**Engineer:** The target is the AIG1-type G domain of human GTPase IMAP family member 1: ESTRRLILVGRTGAGKSATGNSILGQRRFFSRLGATSVTRACTTGSRRWDKCHVEVVDTPDIFSSQVSKTDPGCEERGHCYLLSAPGPHALLLVTQLGRFTAQDQQAVRQVRDMFGEDVLKWMVIVFTRKEDLAGGSLHDYVSNTENRALRELVAECGGRVCAFDNRATGREQEAQVEQLLGMVEGLVLEHKGAHYSNEVYELAQ

The starting minibinder is: MRRRRRRRRIRRLWRAYRKLVRKRRAMKRSGKGDPEAIEKVENQIQLVFVMIELLQKEERRDRR

Folding the sequences together gives this model.
Amino acid sequence: ESTRRLILVGRTGAGKSATGNSILGQRRFFSRLGATSVTRACTTGSRRWDKCHVEVVDTPDIFSSQVSKTDPGCEERGHCYLLSAPGPHALLLVTQLGRFTAQDQQAVRQVRDMFGEDVLKWMVIVFTRKEDLAGGSLHDYVSNTENRALRELVAECGGRVCAFDNRATGREQEAQVEQLLGMVEGLVLEHKGAHYSNEVYELAQ
Amino acid sequence: MRRRRRRRRIRRLWRAYRKLVRKRRAMKRSGKGDPEAIEKVENQIQLVFVMIELLQKEERRDRR
Repeated sequence: ESTRRLILVGRTGAGKSATGNSILGQRRFFSRLGATSVTRACTTGSRRWDKCHVEVVDTPDIFSSQVSKTDPGCEERGHCYLLSAPGPHALLLVTQLGRFTAQDQQAVRQVRDMFGEDVLKWMVIVFTRKEDLAGGSLHDYVSNTENRALRELVAECGGRVCAFDNRATGREQEAQVEQLLGMVEGLVLEHKGAHYSNEVYELAQ
Repeated sequence: MRRRRRRRRIRRLWRAYRKLVRKRRAMKRSGKGDPEAIEKVENQIQLVFVMIELLQKEERRDRR
């Protein structure tokens, strides 16, 4: 049985923990309807999907931008490394459809700072509020957006985008997961079965 | 089983910690240290130490 490790990253309010719950098909991560939730600690959940064991790590909305001896925020960076060791097969940047902002850009910068510049080669962008497409094409949205920062990020991620309606249940929920995990399998194949790693993951083993 | 694996990880991380501290000392002593490279090593030292502390906290909880 193969394992797939996914790390959820994204700004406060993007729907990161709710997306994790949709992937797991269960209410594993704290996510309150109608309120902006703040994730402050790394947590994990898992499920079986087909012949795979899928592990999902939910992360703090805000990682400390500085690593210092007195910064307690560094603890959650270490926690993330331990929970996702020996390394993730994909990072899932969760962002709200139509609302890729400076806060999202900061989240991406924090991911690069934490994991290394090459980590975007393992990234999939997951847009929440899929229902706001109103049946339209996500690829058309991404291709036609005037948001240059978003277009550049999509290019750096190899065009890997998908959308979730986190209110979906049943067959619709499962179809979204199937699409995402299909993209993860494609990414794993592209990297010849490898997961992302860096010096810190090597030390954490 | 799980406790043995955790203890092995803690031992490996302590070895890594000491190796990184020696690397930092050598970089500072040689005068060749790019400030950015030294900062990277310092960040790695901090992260390894934090990982050790987290595993030690987990070990203490399991004993209770």

How does it sit?

**Analyst:** All structures and binding effects here are predictions, not experimental findings. The binder's second helix lays Leu47, Val50, Met51, Leu54 and Leu55 along the target helix spanning Cys74 to Leu82, while binder Lys57 forms a salt bridge with target Glu75. Its first helix meets target Leu203 to Gln205.

**Engineer:** Does Arg9Leu/Asn43Gly/Val50Ala weaken or strengthen the binder's grip?

**Analyst:** Neither; the predicted grip is essentially unchanged. In the first helix, Leu9 trades a hydrogen bond to the backbone of target Ala204 for packing there. The smaller Ala50 keeps target Cys74 but loses Glu75, and position 43 has no lasting contact either way. The starting design remains the current lead.

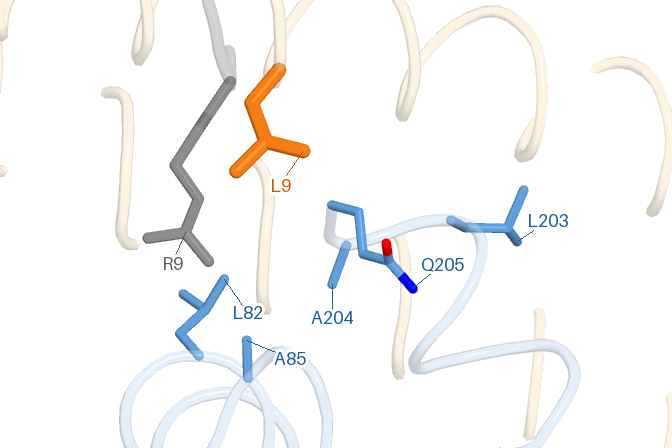
Arg9Leu near target Leu82 and Ala204, with the old side chain gray, the new one orange and target residues blue. In every panel, a dashed line is a polar contact in that particular model; the description keeps to bonds found in a majority of the models.

**Engineer:** Would Arg5Glu/Arg12Lys/Val50Ala outcompete the current lead?

**Analyst:** Plausibly not; they are predicted to be evenly matched. Lys12 preserves arginine's hydrogen bond to the backbone of target Gln205, and position 5 stays unengaged. Ala50 only grazes target Cys74 and Glu75, and binder Lys57 loses its salt bridge, though binder Leu13 gains packing against target Leu203.

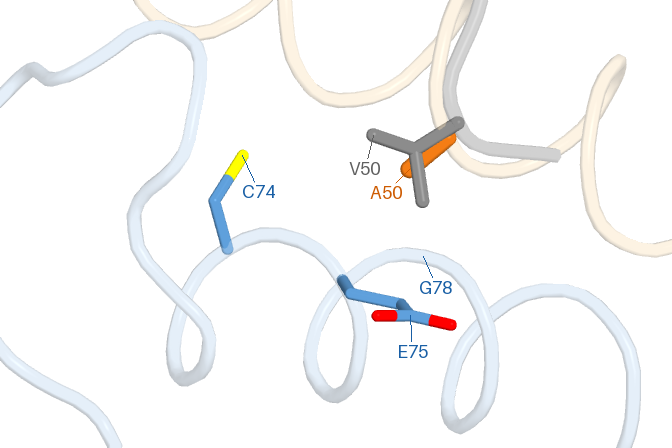
Val50Ala beside target Cys74, Glu75 and Gly78.

**Engineer:** Does Gln46Ile/Leu47Ile/Leu55Val reduce binding?

**Analyst:** No, predicted binding holds, and the lead stays. Ile46 cannot make glutamine's hydrogen bond to the backbone of target Lys69. Ile47 retains only target Tyr81 from leucine's broad patch, while Val55 still meets Leu82. New first-helix packing on target Leu203 and Ala204 may compensate.

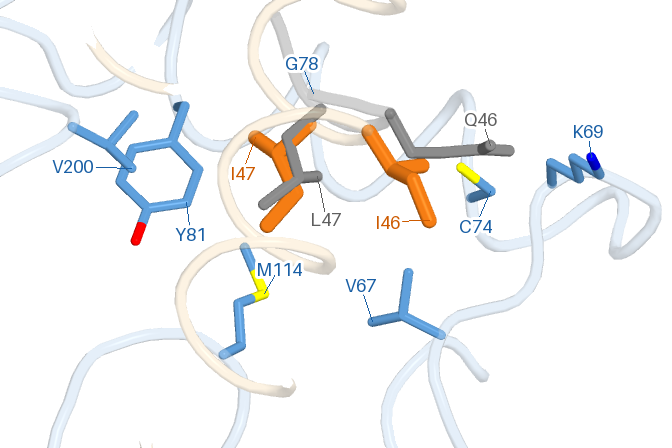
Leu47Ile and Gln46Ile with target Lys69, Cys74 and Tyr81.

**Engineer:** True or false: Leu13Met/Val50Asn/Met51Phe binds less tightly than the current lead.

**Analyst:** True, far less tightly in the prediction, with no reliable placement. Val50 had rested against target Cys74 and Glu75, and Met51 against Gly78, Leu82 and Ala204. Burying polar asparagine or fitting a rigid ring there could be costly, but neither is separated from Leu13Met.

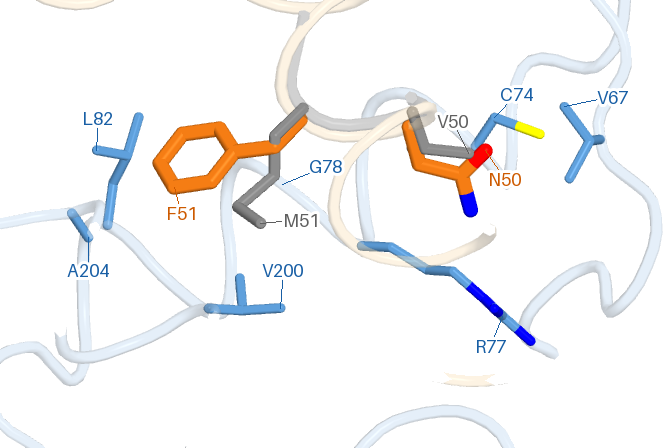
Met51Phe and Val50Asn near target Cys74, Gly78 and Leu82, with the old binder laid onto the new pose.

**Engineer:** Does Gln46Leu/Leu55Ile weaken or strengthen the grip?

**Analyst:** It weakens the predicted grip greatly. Gln46 had contacted target Lys69 and Cys74, and Leu55 target Leu82; now no dependable pose emerges. Similar nonpolar substitutions at both positions were tolerated earlier, so the contacts do not explain this.

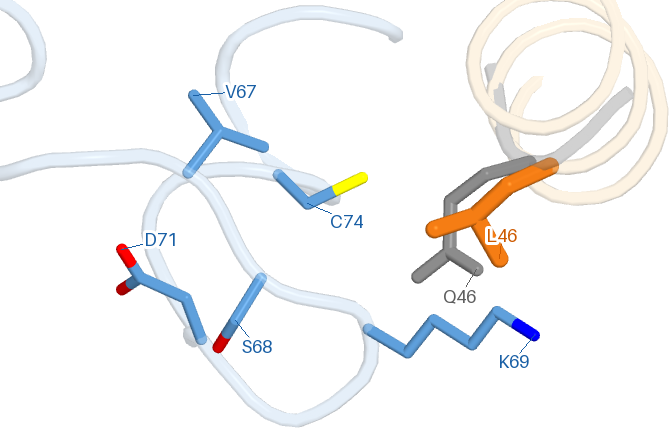
Gln46Leu beside target Val67, Lys69 and Cys74.

**Engineer:** Would Leu13Asp/Val50His outcompete the current lead?

**Analyst:** No, it is expected to lose badly, and its placement is uncertain. Asp13 puts a charge where leucine skimmed nonpolar target Leu203 and Ala204. His50 brings a larger, polar ring where valine met target Cys74 and Glu75. Either could be responsible.

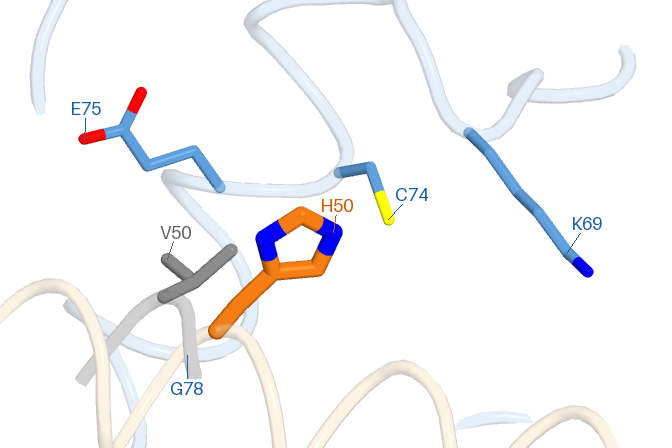
Val50His with target Cys74, Glu75 and Gly78.

**Engineer:** Does Leu54Ile/Lys57Arg reduce binding?

**Analyst:** No, it increases predicted binding, and this variant becomes the current lead. Ile54 covers the same target residues as leucine, Glu75, His79 and Leu82, and Arg57 keeps the Glu75 salt bridge. Isoleucine's branching or arginine's broader charged group may fit better. The first helix also adjusts, bringing binder Leu13 against target Ala204 and binder Leu20 against target Leu203.

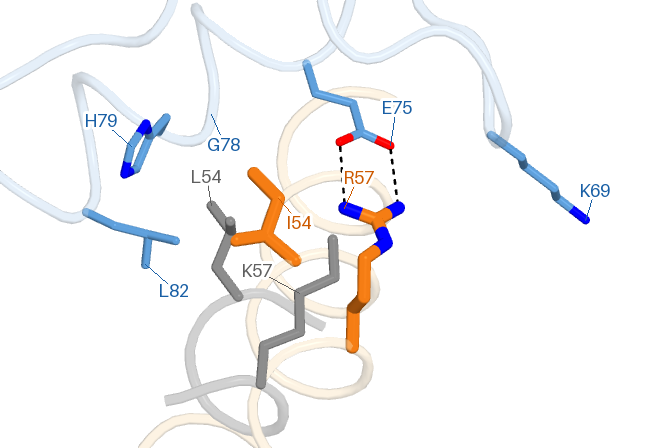
Leu54Ile and Lys57Arg with target Glu75, His79 and Leu82.

**Engineer:** True or false: Arg4Glu/Arg9Leu/Ala16Gly binds less tightly than the current lead.

**Analyst:** False; it is modelled to bind more tightly, and all three carry forward. Arg9, by now only brushing the target, gives way to a leucine resting on target Ala204. Gly16 largely withdraws from target Leu203, which binder Leu13 now covers, while Glu4 has no stable partner. A better nonpolar fit is plausible, although Arg9Leu also appeared in a neutral variant.

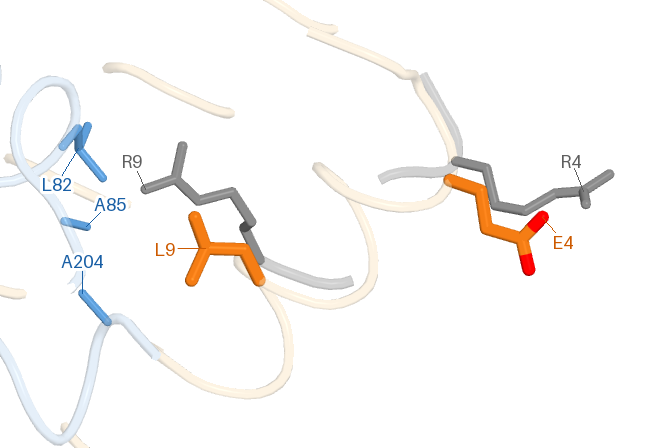
Arg9Leu and Arg4Glu, shown with target Leu82, Ala85 and Ala204.

**Engineer:** Does Gly16Met/Asn43Met/Ile54Tyr loosen or tighten the grip?

**Analyst:** It loosens the computed grip sharply, leaving no trustworthy pose. All three add bulk. Tyrosine may not fit where Ile54 lay against target Glu75, Gly78, His79 and Leu82, and the methionines could crowd target Leu203 and Lys69.

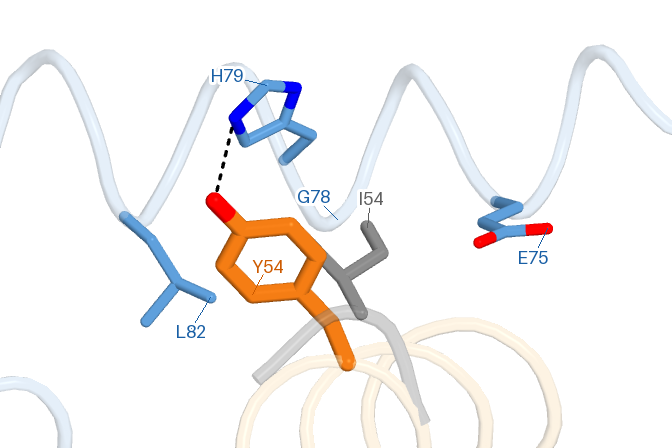
Ile54Tyr beside target Glu75, Gly78, His79 and Leu82.

**Engineer:** Would Glu39Asp/Leu55Glu/Arg57His outcompete the current lead?

**Analyst:** No, it is predicted to lose. Shorter, mostly neutral His57 gives up the salt bridge to target Glu75. Glu55 still touches target Leu82, but sets a charge against a hydrophobic side chain. Asp39 makes no lasting contact, though nearby binder Glu36 approaches the like-charged target Glu117. Each could contribute.

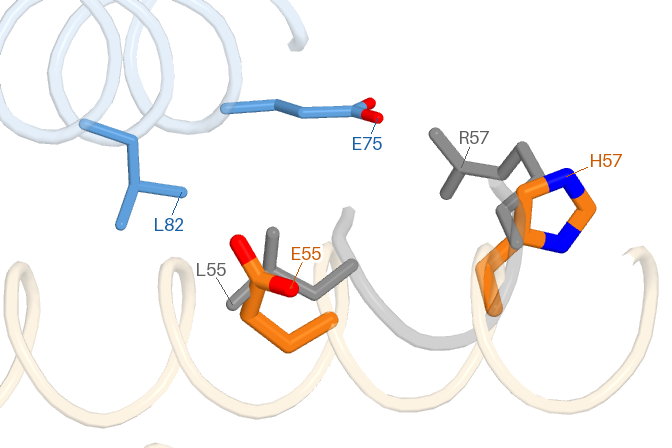
Leu55Glu and Arg57His with target Glu75 and Leu82.

**Engineer:** Does Gln44Leu/Val50Ala reduce binding?

**Analyst:** No, predicted binding rises slightly, making this the current lead. Leu44, like glutamine, only skims target Glu199 and Val200, while Ala50 eases away from Cys74 and Glu75. These contacts offer no clear reason for the gain.

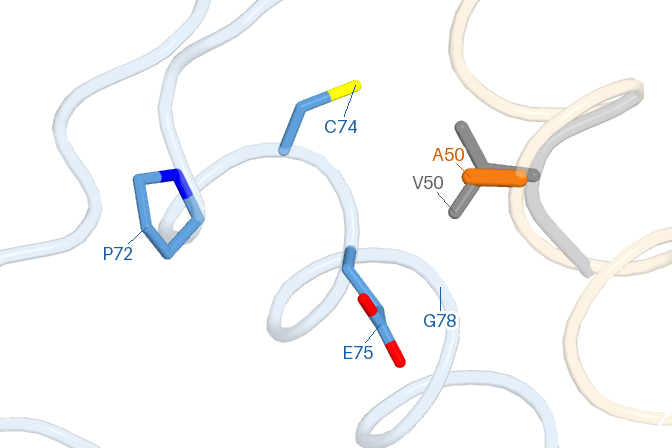
Val50Ala near target Pro72, Cys74 and Glu75.

**Engineer:** True or false: Lys19Arg/Leu44Lys/Gln46Ala binds less tightly than the current lead.

**Analyst:** False; it is predicted to bind slightly more tightly and takes the lead. Lys44 pairs its charged tip with target Glu199 and packs against Val200, a plausible benefit of its long chain, although binder Leu47 loses that Val200 contact. Ala46 settles against target Lys69, which glutamine had only grazed, and Arg19 just reaches target Leu203.

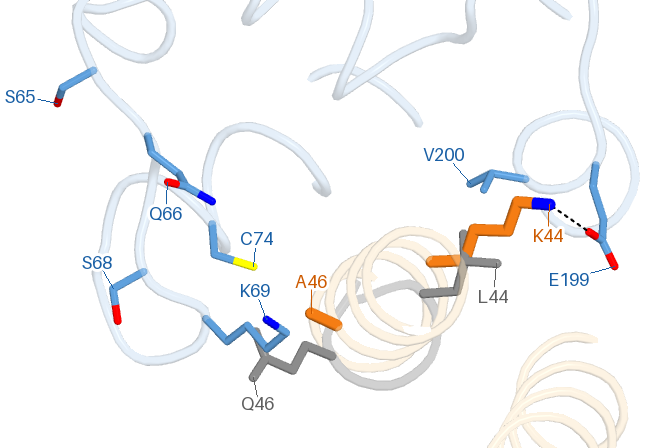
Gln46Ala and Leu44Lys with target Lys69, Glu199 and Val200.

**Engineer:** Does Arg12Leu/Met51Val/Arg57Lys weaken or strengthen the grip?

**Analyst:** It weakens the modelled grip greatly. Leu12 cannot reproduce arginine's hydrogen bonds to the backbone of target Glu202 and Leu203. Val51 keeps target Gly78 and Leu82 but falls short of Tyr81, Val200 and Ala204. Lys57 preserves the salt bridge. This variant alone cannot apportion the loss.

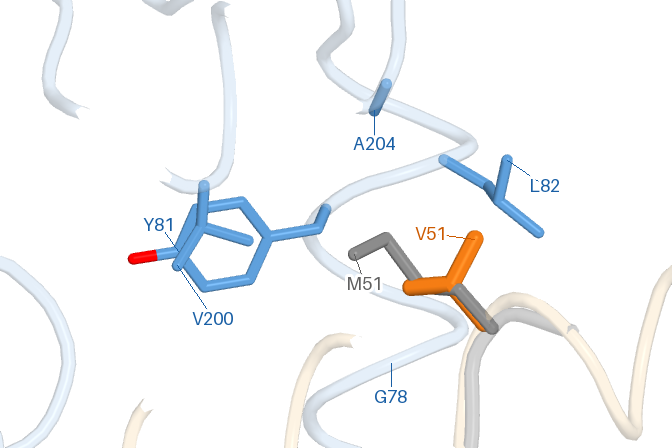
Met51Val among target Gly78, Tyr81, Leu82, Val200 and Ala204.

**Engineer:** Would Arg12Trp/Arg19Lys/Met51Ile outcompete the current lead?

**Analyst:** No, it is expected to lose. Trp12 lies against target Leu203 but lacks arginine's backbone hydrogen bonds, and Lys19 drops a faint contact there. Ile51 holds target Gly78, Tyr81 and Leu82 without methionine's reach to Val200 and Ala204.

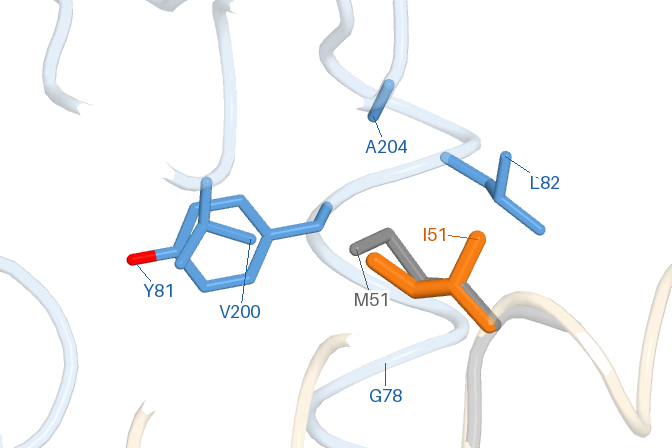
Met51Ile with target Gly78, Tyr81 and Leu82.

**Engineer:** Does Leu47Val/Met51Val/Ile54Leu reduce binding?

**Analyst:** No, computed binding holds, and the lead is unchanged. Val47 loses target Arg77, Val51 again keeps only Gly78 and Leu82, and Leu54 adds Gly78. New polar links from binder Lys40 and Asn43 to target Glu117 and Asp113 may compensate. Since Val51 is tolerated here, replacing Arg12 becomes a likelier cause of the previous two losses.

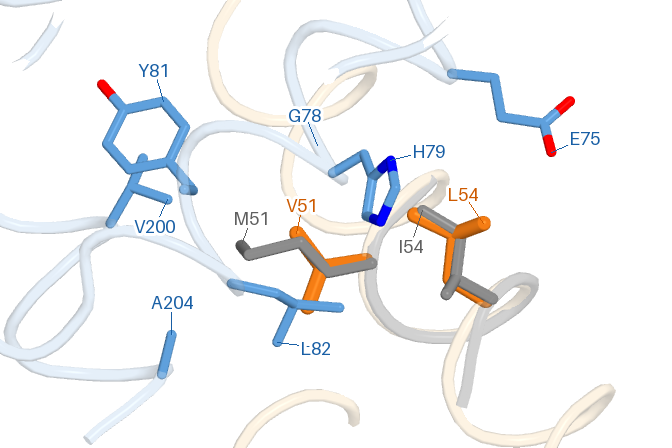
Ile54Leu and Met51Val with target Gly78, His79 and Leu82.

**Engineer:** Which design is best overall?

**Analyst:** The one carrying Arg4Glu/Arg9Leu/Ala16Gly/Lys19Arg/Gln44Lys/Gln46Ala/Val50Ala/Leu54Ile/Lys57Arg. It is predicted to bind far better than the start, with a confidently modelled interface. Its sequence is: MRRERRRRLIRRLWRGYRRLVRKRRAMKRSGKGDPEAIEKVENKIALVFAMIEILQREERRDRR

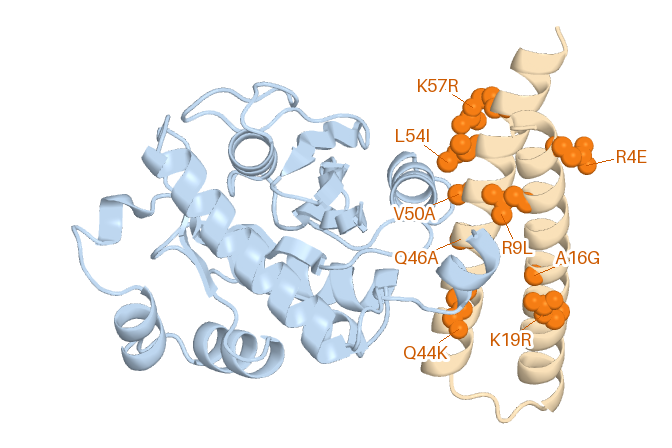
The final complex, with the target pale blue, the binder pale orange and side chains that differ from the start as orange spheres.

**Engineer:** What does this target want from a binder?

**Analyst:** The predictions favor an aliphatic stripe at binder positions 47, 51, 54 and 55, covering the target helix around Gly78, Tyr81 and Leu82. Methionine reaches furthest at 51, though valine can be tolerated. Long, positive side chains flank the stripe, with Lys44 meeting target Glu199 and Arg57 meeting target Glu75. On the first helix, Leu9 and Leu13 cover target Ala204 and Leu203, while Arg12 donates hydrogen bonds to the target backbone. Alanine suits positions 46 and 50.

Because substitutions came in groups, the cautions are inferences. The predictions disfavor aromatic rings at binder positions 51 and 54, polar or bulky residues at 50, acidic residues at 13 and 55, hydrophobic replacements at 12, and losing the positive charge at 57.